Researcher: The target is a MerR family transcriptional regulator from Actinomycetes: MAVASELTGVNPPMLRAYEAKGLITPHRTAGGTRRYSADDIADVNRISDLLDEGLNLAGVEAVLDLEEQNRALRAENDRLRKGPQTRDQDGDSDGDSDGD

The starting antibody Fv, with each chain numbered sequentially, is: VH: QVQLPESGPRLVKPSETLSLTCSVSGESISTSDLIWTWIRQHPGKGLEWIGNILTNGQTNYSPSLKTRLTISIDTSKNQFYLRLNSATAADTAVYYCARGYGWPGRKYYQPGGLDVWGQGTTVTVSS VL: DIVMTQSPLSLPVTPGEPASISCRSSQSLTDPLEFNFLDWYLQKPGQSPQLLIYLAELRDSGVPDRFSGSGSGTYFTLKISRVEAEDVGVYYCMQSLQSPPTFGQGTKVEIK

Here is the predicted structure of the unmutated complex.
């Protein structure tokens, strides 16, 4: 898509190459047109950065995998530090909105 | 639908300038990462890249034609042009314009993925 | 300049049968990032060339899946799994790794 190409600096044929490799999976409209999410754009920008650093496609795939795993572990750590909190964990310390 | 019709004189006399226009319709010639390309095909022969131009005016020319060749772009008219000076009979060919892409990480943009072509225009150089 | 050599130069085919065309380059078309800068084009009789395959293996939009490309380095192959009458014409490979981009001499595919 022209917008994704402009936002990433990666031409449409190369975006299709990334899709074929499974590095991105853009959504398709009913007419078959690709639509790139914000996550897809971020992935394409990251792929471009890694290729510029000299990684081959296999290396890019491996780094993207590791970065995904790191995100998941950090999210789990954040849940564990806050503990099994009540559903109202956002730090609203007034405690009770029932105005008596 | 993107289209790239070529236009210009079909007969050129020896020593004169061969001048062609490629009119881009269906998209802006200013679209980034596109490479606007001239290709020719001599009678009964294969394809020969002539040169290309990017939206920013950067050009790349066939070494064998470089001294006689100018490729230019006019974004306000959505057109790019071929000018080949000092024409000879050896310049008789079908001339195509085509849209291509520069690949990431390449400093010198020679086109790949030529996915839209004009219909071609035959130019004969004869006295 | 990188010289592109196609084989065969003429390929008579029977509809429904597979066909294969090879393209050899005088230098590797694989860059340090493992991209292969090789396109395949078809020029049907009386028509402009049309892109079939780019980056050695990727089909352009709208190209039937009976066309496939493969290869790396200096040797590349275009395959047509089941030839149809509309597939006749001249097939060209082109390298886009180095300036000037250069084409193979063409392979004429025709119904025998």
């Amino acid at each position: 898509m022209a917008v994704a190409s402009e936002l990433t600096g990666v031409n449409p044929p190369m975006l299709r190459a990334y899709e074929a490799k499974g590095l991105i999976t853009p959504h398709r409209t009913a007419g078959g047109t690709r639509r790139y999410s914000a996550d897809d754009i971020a992935d394409v920008n990251r792929i471009s950065d890694l290729l510029d650093e000299g990684l081959n496609l296999a290396g890019v795939e491996a780094v993207l995998d590791l970065e995904e795993q790191n995100r998941a572990l950090r999210a789990e750590n954040d849940r564990l530090r806050k503990g099994p909190q009540t559903r109202d964990q956002d730090g609203d310390s007034d405690g009770d909105s029932d105005g008596d | 639908q993107v289209q790239l019709p070529e236009s210009g004189p079909r007969l050129v006399k020896p020593s004169e300038t061969l001048s062609l226009t490629c009119s881009v319709s269906g998209e802006s010639i200013s679209t980034s990462d596109l490479i606007w390309t001239w290709i020719r095909q001599h009678p009964g022969k294969g394809l020969e890249w002539i040169g290309n131009i990017l939206t920013n005016g950067q050009t790349n020319y066939s070494p064998s034609l470089k001294t006689r060749l100018t490729i230019s772009i006019d974004t306000s008219k959505n057109q790019f042009y071929l000018r080949l000076n000092s024409a000879t009979a050896a310049d008789t060919a079908v001339y195509y314009c085509a849209r291509g892409y520069g690949w990431p990480g390449r400093k010198y943009y020679q086109p790949g993925g030529l996915d839209v072509w004009g219909q071609g225009t035959t130019v004969t150089v004869s006295s | 300049d990188i010289v592109m050599t196609q084989s065969p130069l003429s390929l008579p085919v029977t509809p429904g049968e597979p066909a294969s065309i090879s393209c050899r380059s005088s230098q590797s078309l694989t860059d340090p990032l493992e991209f292969n800068f090789l396109d395949w084009y078809l020029q049907k009789p009386g028509q402009s060339p049309q892109l079939l395959i780019y980056l050695a293996e990727l089909r352009d939009s709208g190209v039937p899946d009976r066309f496939s490309g493969s290869g790396s380095g200096t040797y590349f192959t275009l395959k047509i799994s089941r030839v149809e009458a509309e597939d006749v014409g001249v097939y060209y490979c082109m390298q886009s790794l180095q300036s000037p981009p250069t084409f193979g001499q063409g392979t004429k595919v025709e119904i025998k």

Modeller: All structures and binding outcomes here are predictions, with no affinity measurements behind them.

Researcher: What does heavy Pro104Ser + light Tyr54Trp do?

Modeller: It is predicted to impair binding. In the starting design, heavy Pro104 in CDR-H3 rests against target Met14, while light Tyr54, a framework residue, lies against target Pro13 and hydrogen-bonds to its backbone. The mutant cannot be placed reliably, so its contacts offer no explanation. The start remains the running best.

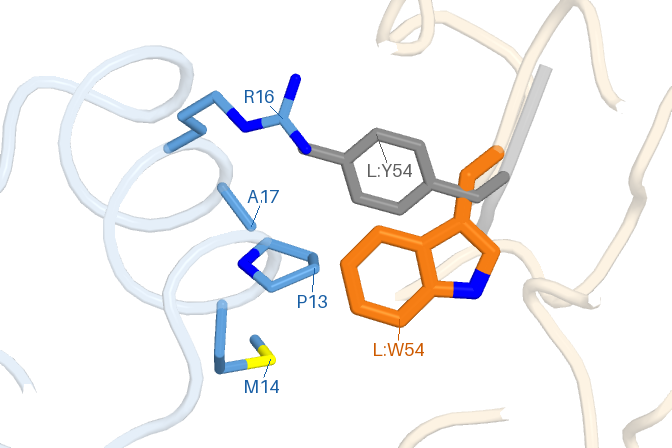
Light Tyr54Trp is shown with the old side chain in gray, the new one in orange, and target Pro13, Met14, Arg16 and Ala17 in blue. Only one of the repeated predictions is pictured each time, with dashes for its possible hydrogen bonds; a bond that most other predictions lack is treated as absent in the text.

Researcher: And heavy Tyr101Phe + light Leu55Phe?

Modeller: Predicted binding is about the same, so neither is kept. Without its hydroxyl, the heavy 101 ring in CDR-H3 still meets target Asn11 and Pro13 but leaves Pro12. In CDR-L2, light Phe55 keeps leucine's contact with target Met14 and adds Ala17. Both substitutions preserve a hydrophobic surface, which may be why little changes.

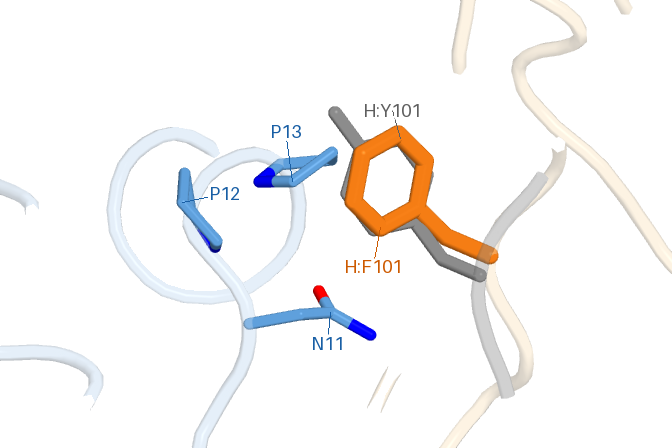
Heavy Tyr101Phe is shown beside target Asn11, Pro12 and Pro13.

Researcher: How about heavy Tyr101Asp + light Tyr54Ser?

Modeller: This is a much poorer predicted binder and is dropped. The tyrosines together cover target Asn11, Pro12 and Pro13, whereas the mutant has no dependable pose. Short polar side chains probably cannot replace aromatic rings against the prolines.

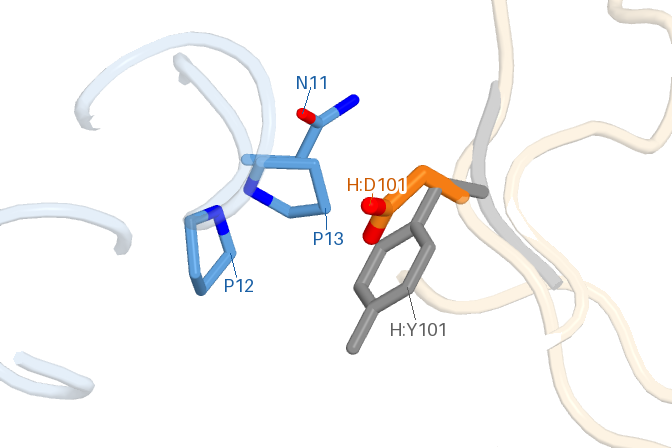
Heavy Tyr101Asp is laid onto the earlier design's pose, near target Asn11, Pro12 and Pro13.

Researcher: What happens with heavy Asp33Leu + heavy Arg106Lys?

Modeller: The pair is expected to enhance affinity greatly and becomes the running best. In CDR-H1, heavy Asp33 only grazes the target, whereas leucine settles against the target's Gly9, Val10 and Asn11 loop. Heavy 106 in CDR-H3 makes no lasting contact as either residue. Replacing a charge with a nonpolar surface beside that loop is the likelier cause, though it is not isolated. Elsewhere, light Leu33 gains target Tyr18, and light Tyr54 loses its hydrogen bond to target Pro13.

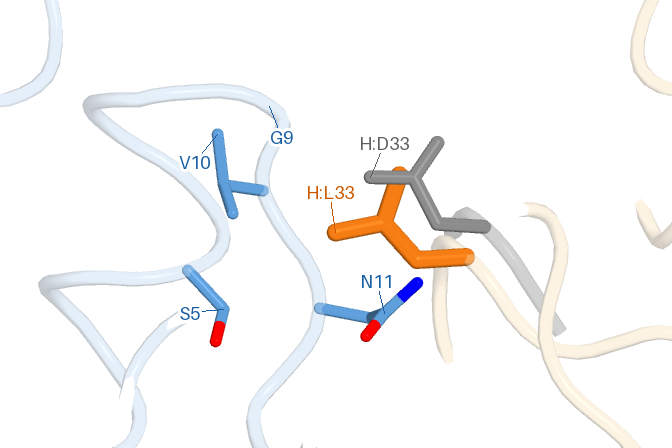
Heavy Asp33Leu is shown with target Ser5, Gly9, Val10 and Asn11.

Researcher: What about light Phe37Tyr?

Modeller: Expected affinity is essentially unchanged, and phenylalanine stays. Either ring at this CDR-L1 position only brushes target Met14, and the added hydroxyl finds no partner on the target.

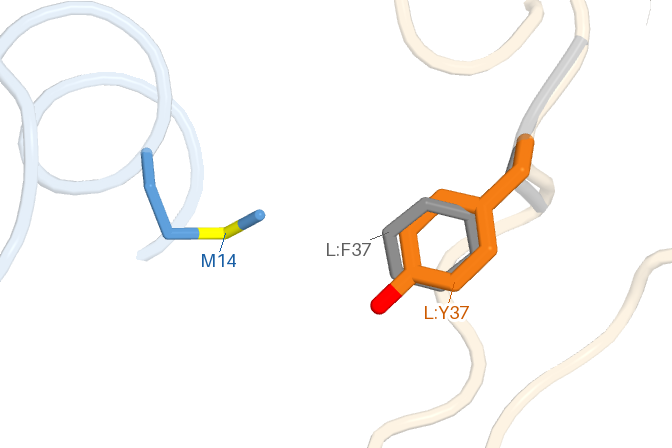
Light Phe37Tyr is shown near target Met14.

Researcher: And light Phe35Ile, in the same loop?

Modeller: It is a better predicted binder and is carried forward. Phenylalanine contacts Met14, Ala17, Tyr18 and Lys21 along a target helix, while isoleucine keeps just Ala17 and Tyr18. Meanwhile, heavy Tyr101 picks up target Pro12, and light Leu58 picks up target Arg16. The smaller hydrophobic side chain may let the other loops seat more closely.

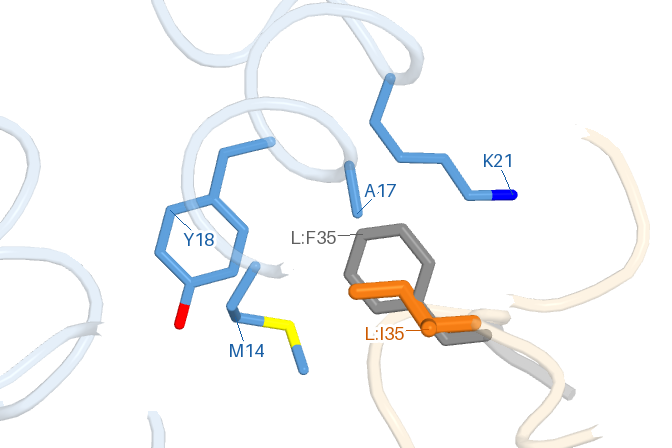
Light Phe35Ile is shown with target Met14, Ala17, Tyr18 and Lys21.

Researcher: How does heavy Ser32Asp fare?

Modeller: Predicted binding stays level with the running best, so it is not adopted. The CDR-H1 serine only skims target Glu6, and aspartate, perhaps repelled by the like charge, holds no contact. Heavy Pro104 also loses target Met14, at no evident cost.

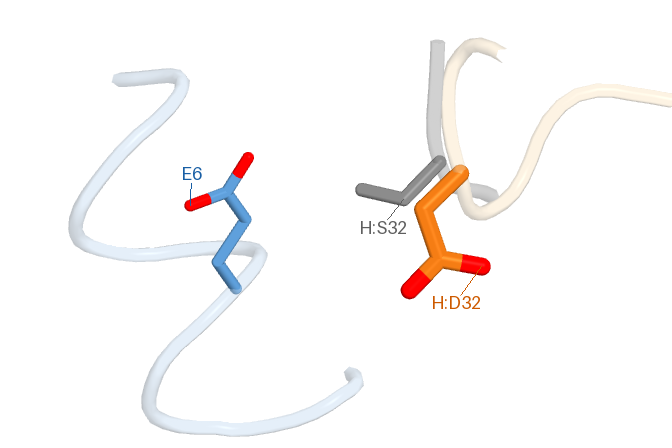
Heavy Ser32Asp is shown near target Glu6.

Researcher: What does light Leu58Val do?

Modeller: It is expected to reduce affinity, so leucine stays. From CDR-L2, leucine reaches target Arg16 and Ala17, while valine makes no persistent contact. It is still hydrophobic but probably too short to reach the helix.

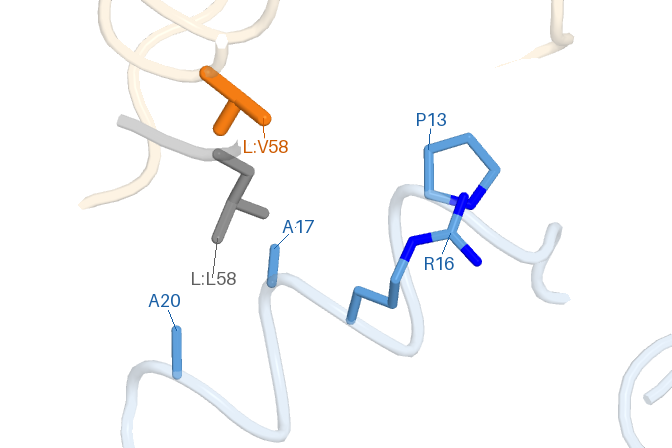
Light Leu58Val is shown with target Pro13, Arg16, Ala17 and Ala20.

Researcher: And heavy Tyr101Phe + light Leu33Thr?

Modeller: This mutant is predicted to impair binding severely and is set aside. Heavy Phe101 retains tyrosine's contacts with target Asn11, Pro12 and Pro13. Light Leu33 in CDR-L1, however, nestles among target Tyr18, Leu51, Leu57 and Val60, and threonine keeps only Leu51. Since heavy Phe101 appears tolerated in the earlier pair, the likely problem is a small polar residue in this hydrophobic pocket.

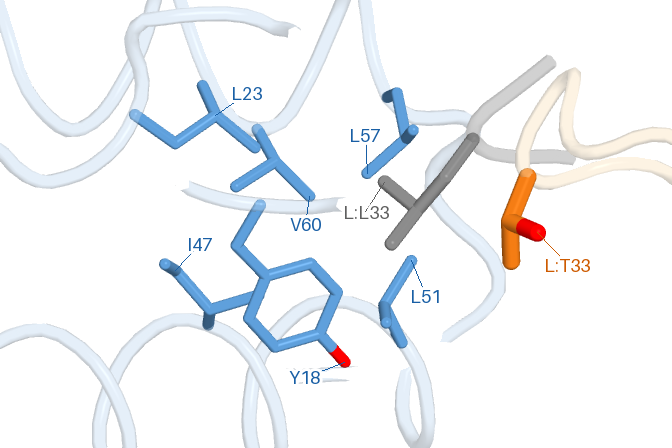
Light Leu33Thr is shown among target Tyr18, Leu23, Ile47, Leu51, Leu57 and Val60.

Researcher: What comes of light Pro32Lys + light Leu55Arg?

Modeller: A far poorer predicted binder, so the running best stands. Light Pro32 in CDR-L1 lies against target Asn56 and shares a backbone-to-backbone hydrogen bond with target Leu57, while light Leu55 meets target Pro13. No trustworthy pose emerges for the mutant. Long charged side chains may suit these close contacts badly, and losing proline may loosen the loop.

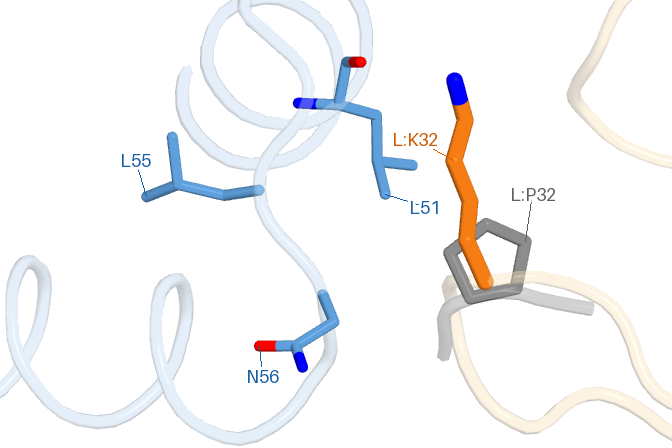
Light Pro32Lys is laid onto the earlier design's pose, beside target Leu51, Leu55 and Asn56.

Researcher: How about heavy Gly102Tyr?

Modeller: It makes no real difference to predicted binding, and glycine is retained. Both residues form a backbone hydrogen bond from CDR-H3 to target Asn11. That bond needs no particular side chain, and the ring adds no contact.

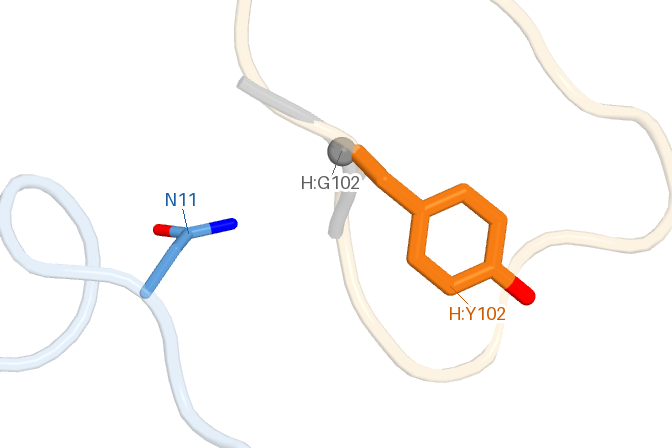
Heavy Gly102Tyr is shown beside target Asn11.

Researcher: And heavy Leu33Val + heavy Pro104Ile?

Modeller: Expected affinity is about the same, and neither is taken up. Heavy Leu33 touches target Ser5, Gly9, Val10 and Asn11, whereas valine touches Ser5 and Pro12. Heavy Pro104 rests on target Val10 and Met14, whereas isoleucine merely grazes Gly9. A new hydrogen bond from heavy Ser32 to target Glu6 may offset the losses.

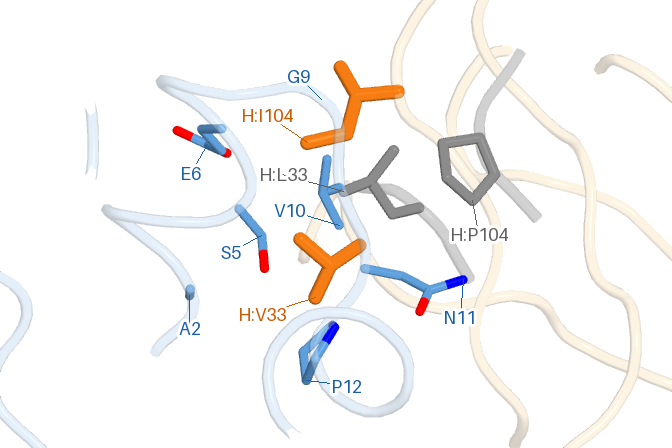
Heavy Leu33Val + heavy Pro104Ile is shown with target Ser5, Glu6, Gly9, Val10, Asn11 and Pro12.

Researcher: What about heavy Tyr101Val + light Leu33Tyr?

Modeller: The pair is expected to reduce affinity sharply and is discarded. It alters both the ring over target Asn11 to Pro13 and the leucine in the pocket around target Leu51, and the resulting pose is uncertain. Valine may cover too little and tyrosine may crowd the pocket, but their effects cannot be separated.

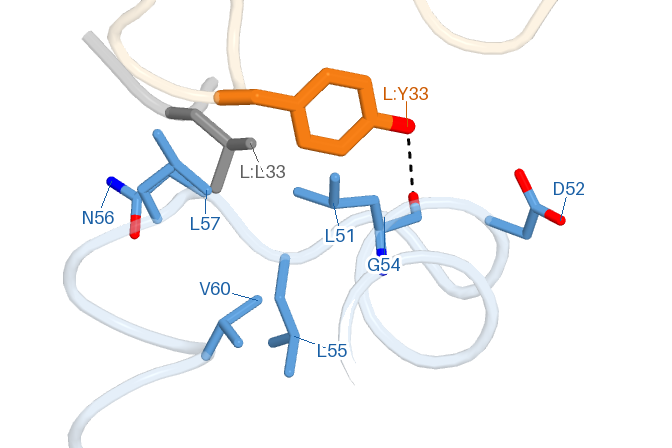
Light Leu33Tyr is shown near target Leu51, Leu55, Asn56, Leu57 and Val60.

Researcher: How does heavy Tyr101Lys + heavy Gly102Asn compare?

Modeller: It is a poorer predicted binder, leaving the running best in place. Heavy Asn102 preserves the backbone hydrogen bond to target Asn11, but heavy Lys101 gives up target Asn11 and Pro12, keeping only Pro13. A flexible charged chain seems a poor substitute for a flat ring there.

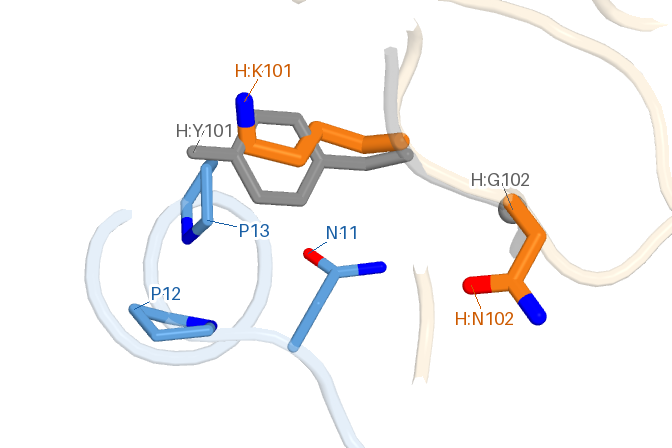
Heavy Tyr101Lys + heavy Gly102Asn is shown with target Asn11, Pro12 and Pro13.

Researcher: And heavy Trp103His + light Leu58Phe?

Modeller: This mutant is predicted to improve binding and becomes the running best. In CDR-H3, heavy Trp103 presses against target Asn11 and Met14, which histidine only brushes. Light Phe58 keeps leucine's contacts with target Arg16 and Ala17 and extends to Ala20. Longer reach along the helix is a plausible cause, consistent with the valine result, although neither substitution appears alone.

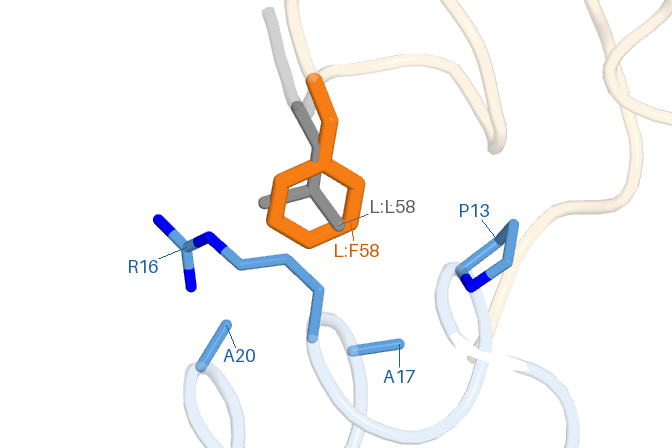
Light Leu58Phe is shown with target Pro13, Arg16, Ala17 and Ala20.

Researcher: Which design is best overall?

Modeller: That one, a far better predicted binder than the start, with a confidently modelled interface. It carries heavy Asp33Leu + heavy Trp103His + heavy Arg106Lys + light Phe35Ile + light Leu58Phe: VH: QVQLPESGPRLVKPSETLSLTCSVSGESISTSLLIWTWIRQHPGKGLEWIGNILTNGQTNYSPSLKTRLTISIDTSKNQFYLRLNSATAADTAVYYCARGYGHPGKKYYQPGGLDVWGQGTTVTVSS VL: DIVMTQSPLSLPVTPGEPASISCRSSQSLTDPLEINFLDWYLQKPGQSPQLLIYLAEFRDSGVPDRFSGSGSGTYFTLKISRVEAEDVGVYYCMQSLQSPPTFGQGTKVEIK

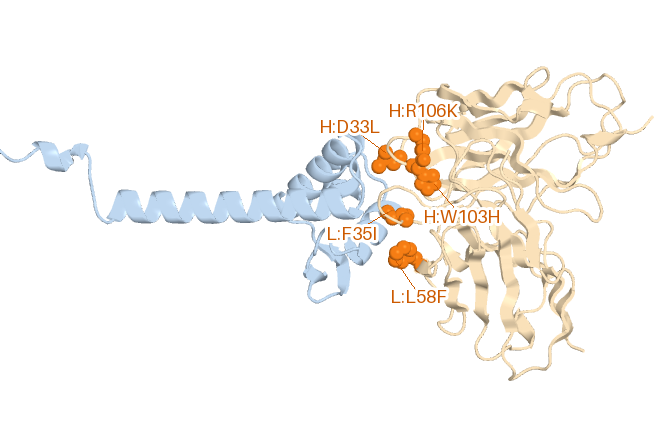
The final complex is shown with the target in pale blue, the binder in pale orange, and side chains that differ from the start as orange spheres.

Researcher: What does this target want from a binder?

Modeller: The predictions favor hydrophobic side chains sized to each site. On the light chain, that means leucine at 33 for the pocket around target Tyr18 and Leu51, isoleucine over phenylalanine at 35, and leucine or, apparently better, phenylalanine at 58 against the target helix. On the heavy chain, they favor an aliphatic residue at 33 beside target Gly9 to Asn11, and an aromatic ring at 101 over target Asn11 to Pro13. Backbone hydrogen bonds from heavy Gly102, light Pro32 and light Glu34 support the fit, with light Tyr54 and Leu55 covering target Pro13.

They argue against shortening light 58. With less certainty, because the substitutions come in pairs, they also disfavor threonine or tyrosine at light 33, nonaromatic residues at heavy 101, replacing light Tyr54, and positive charges at light 32 and 55.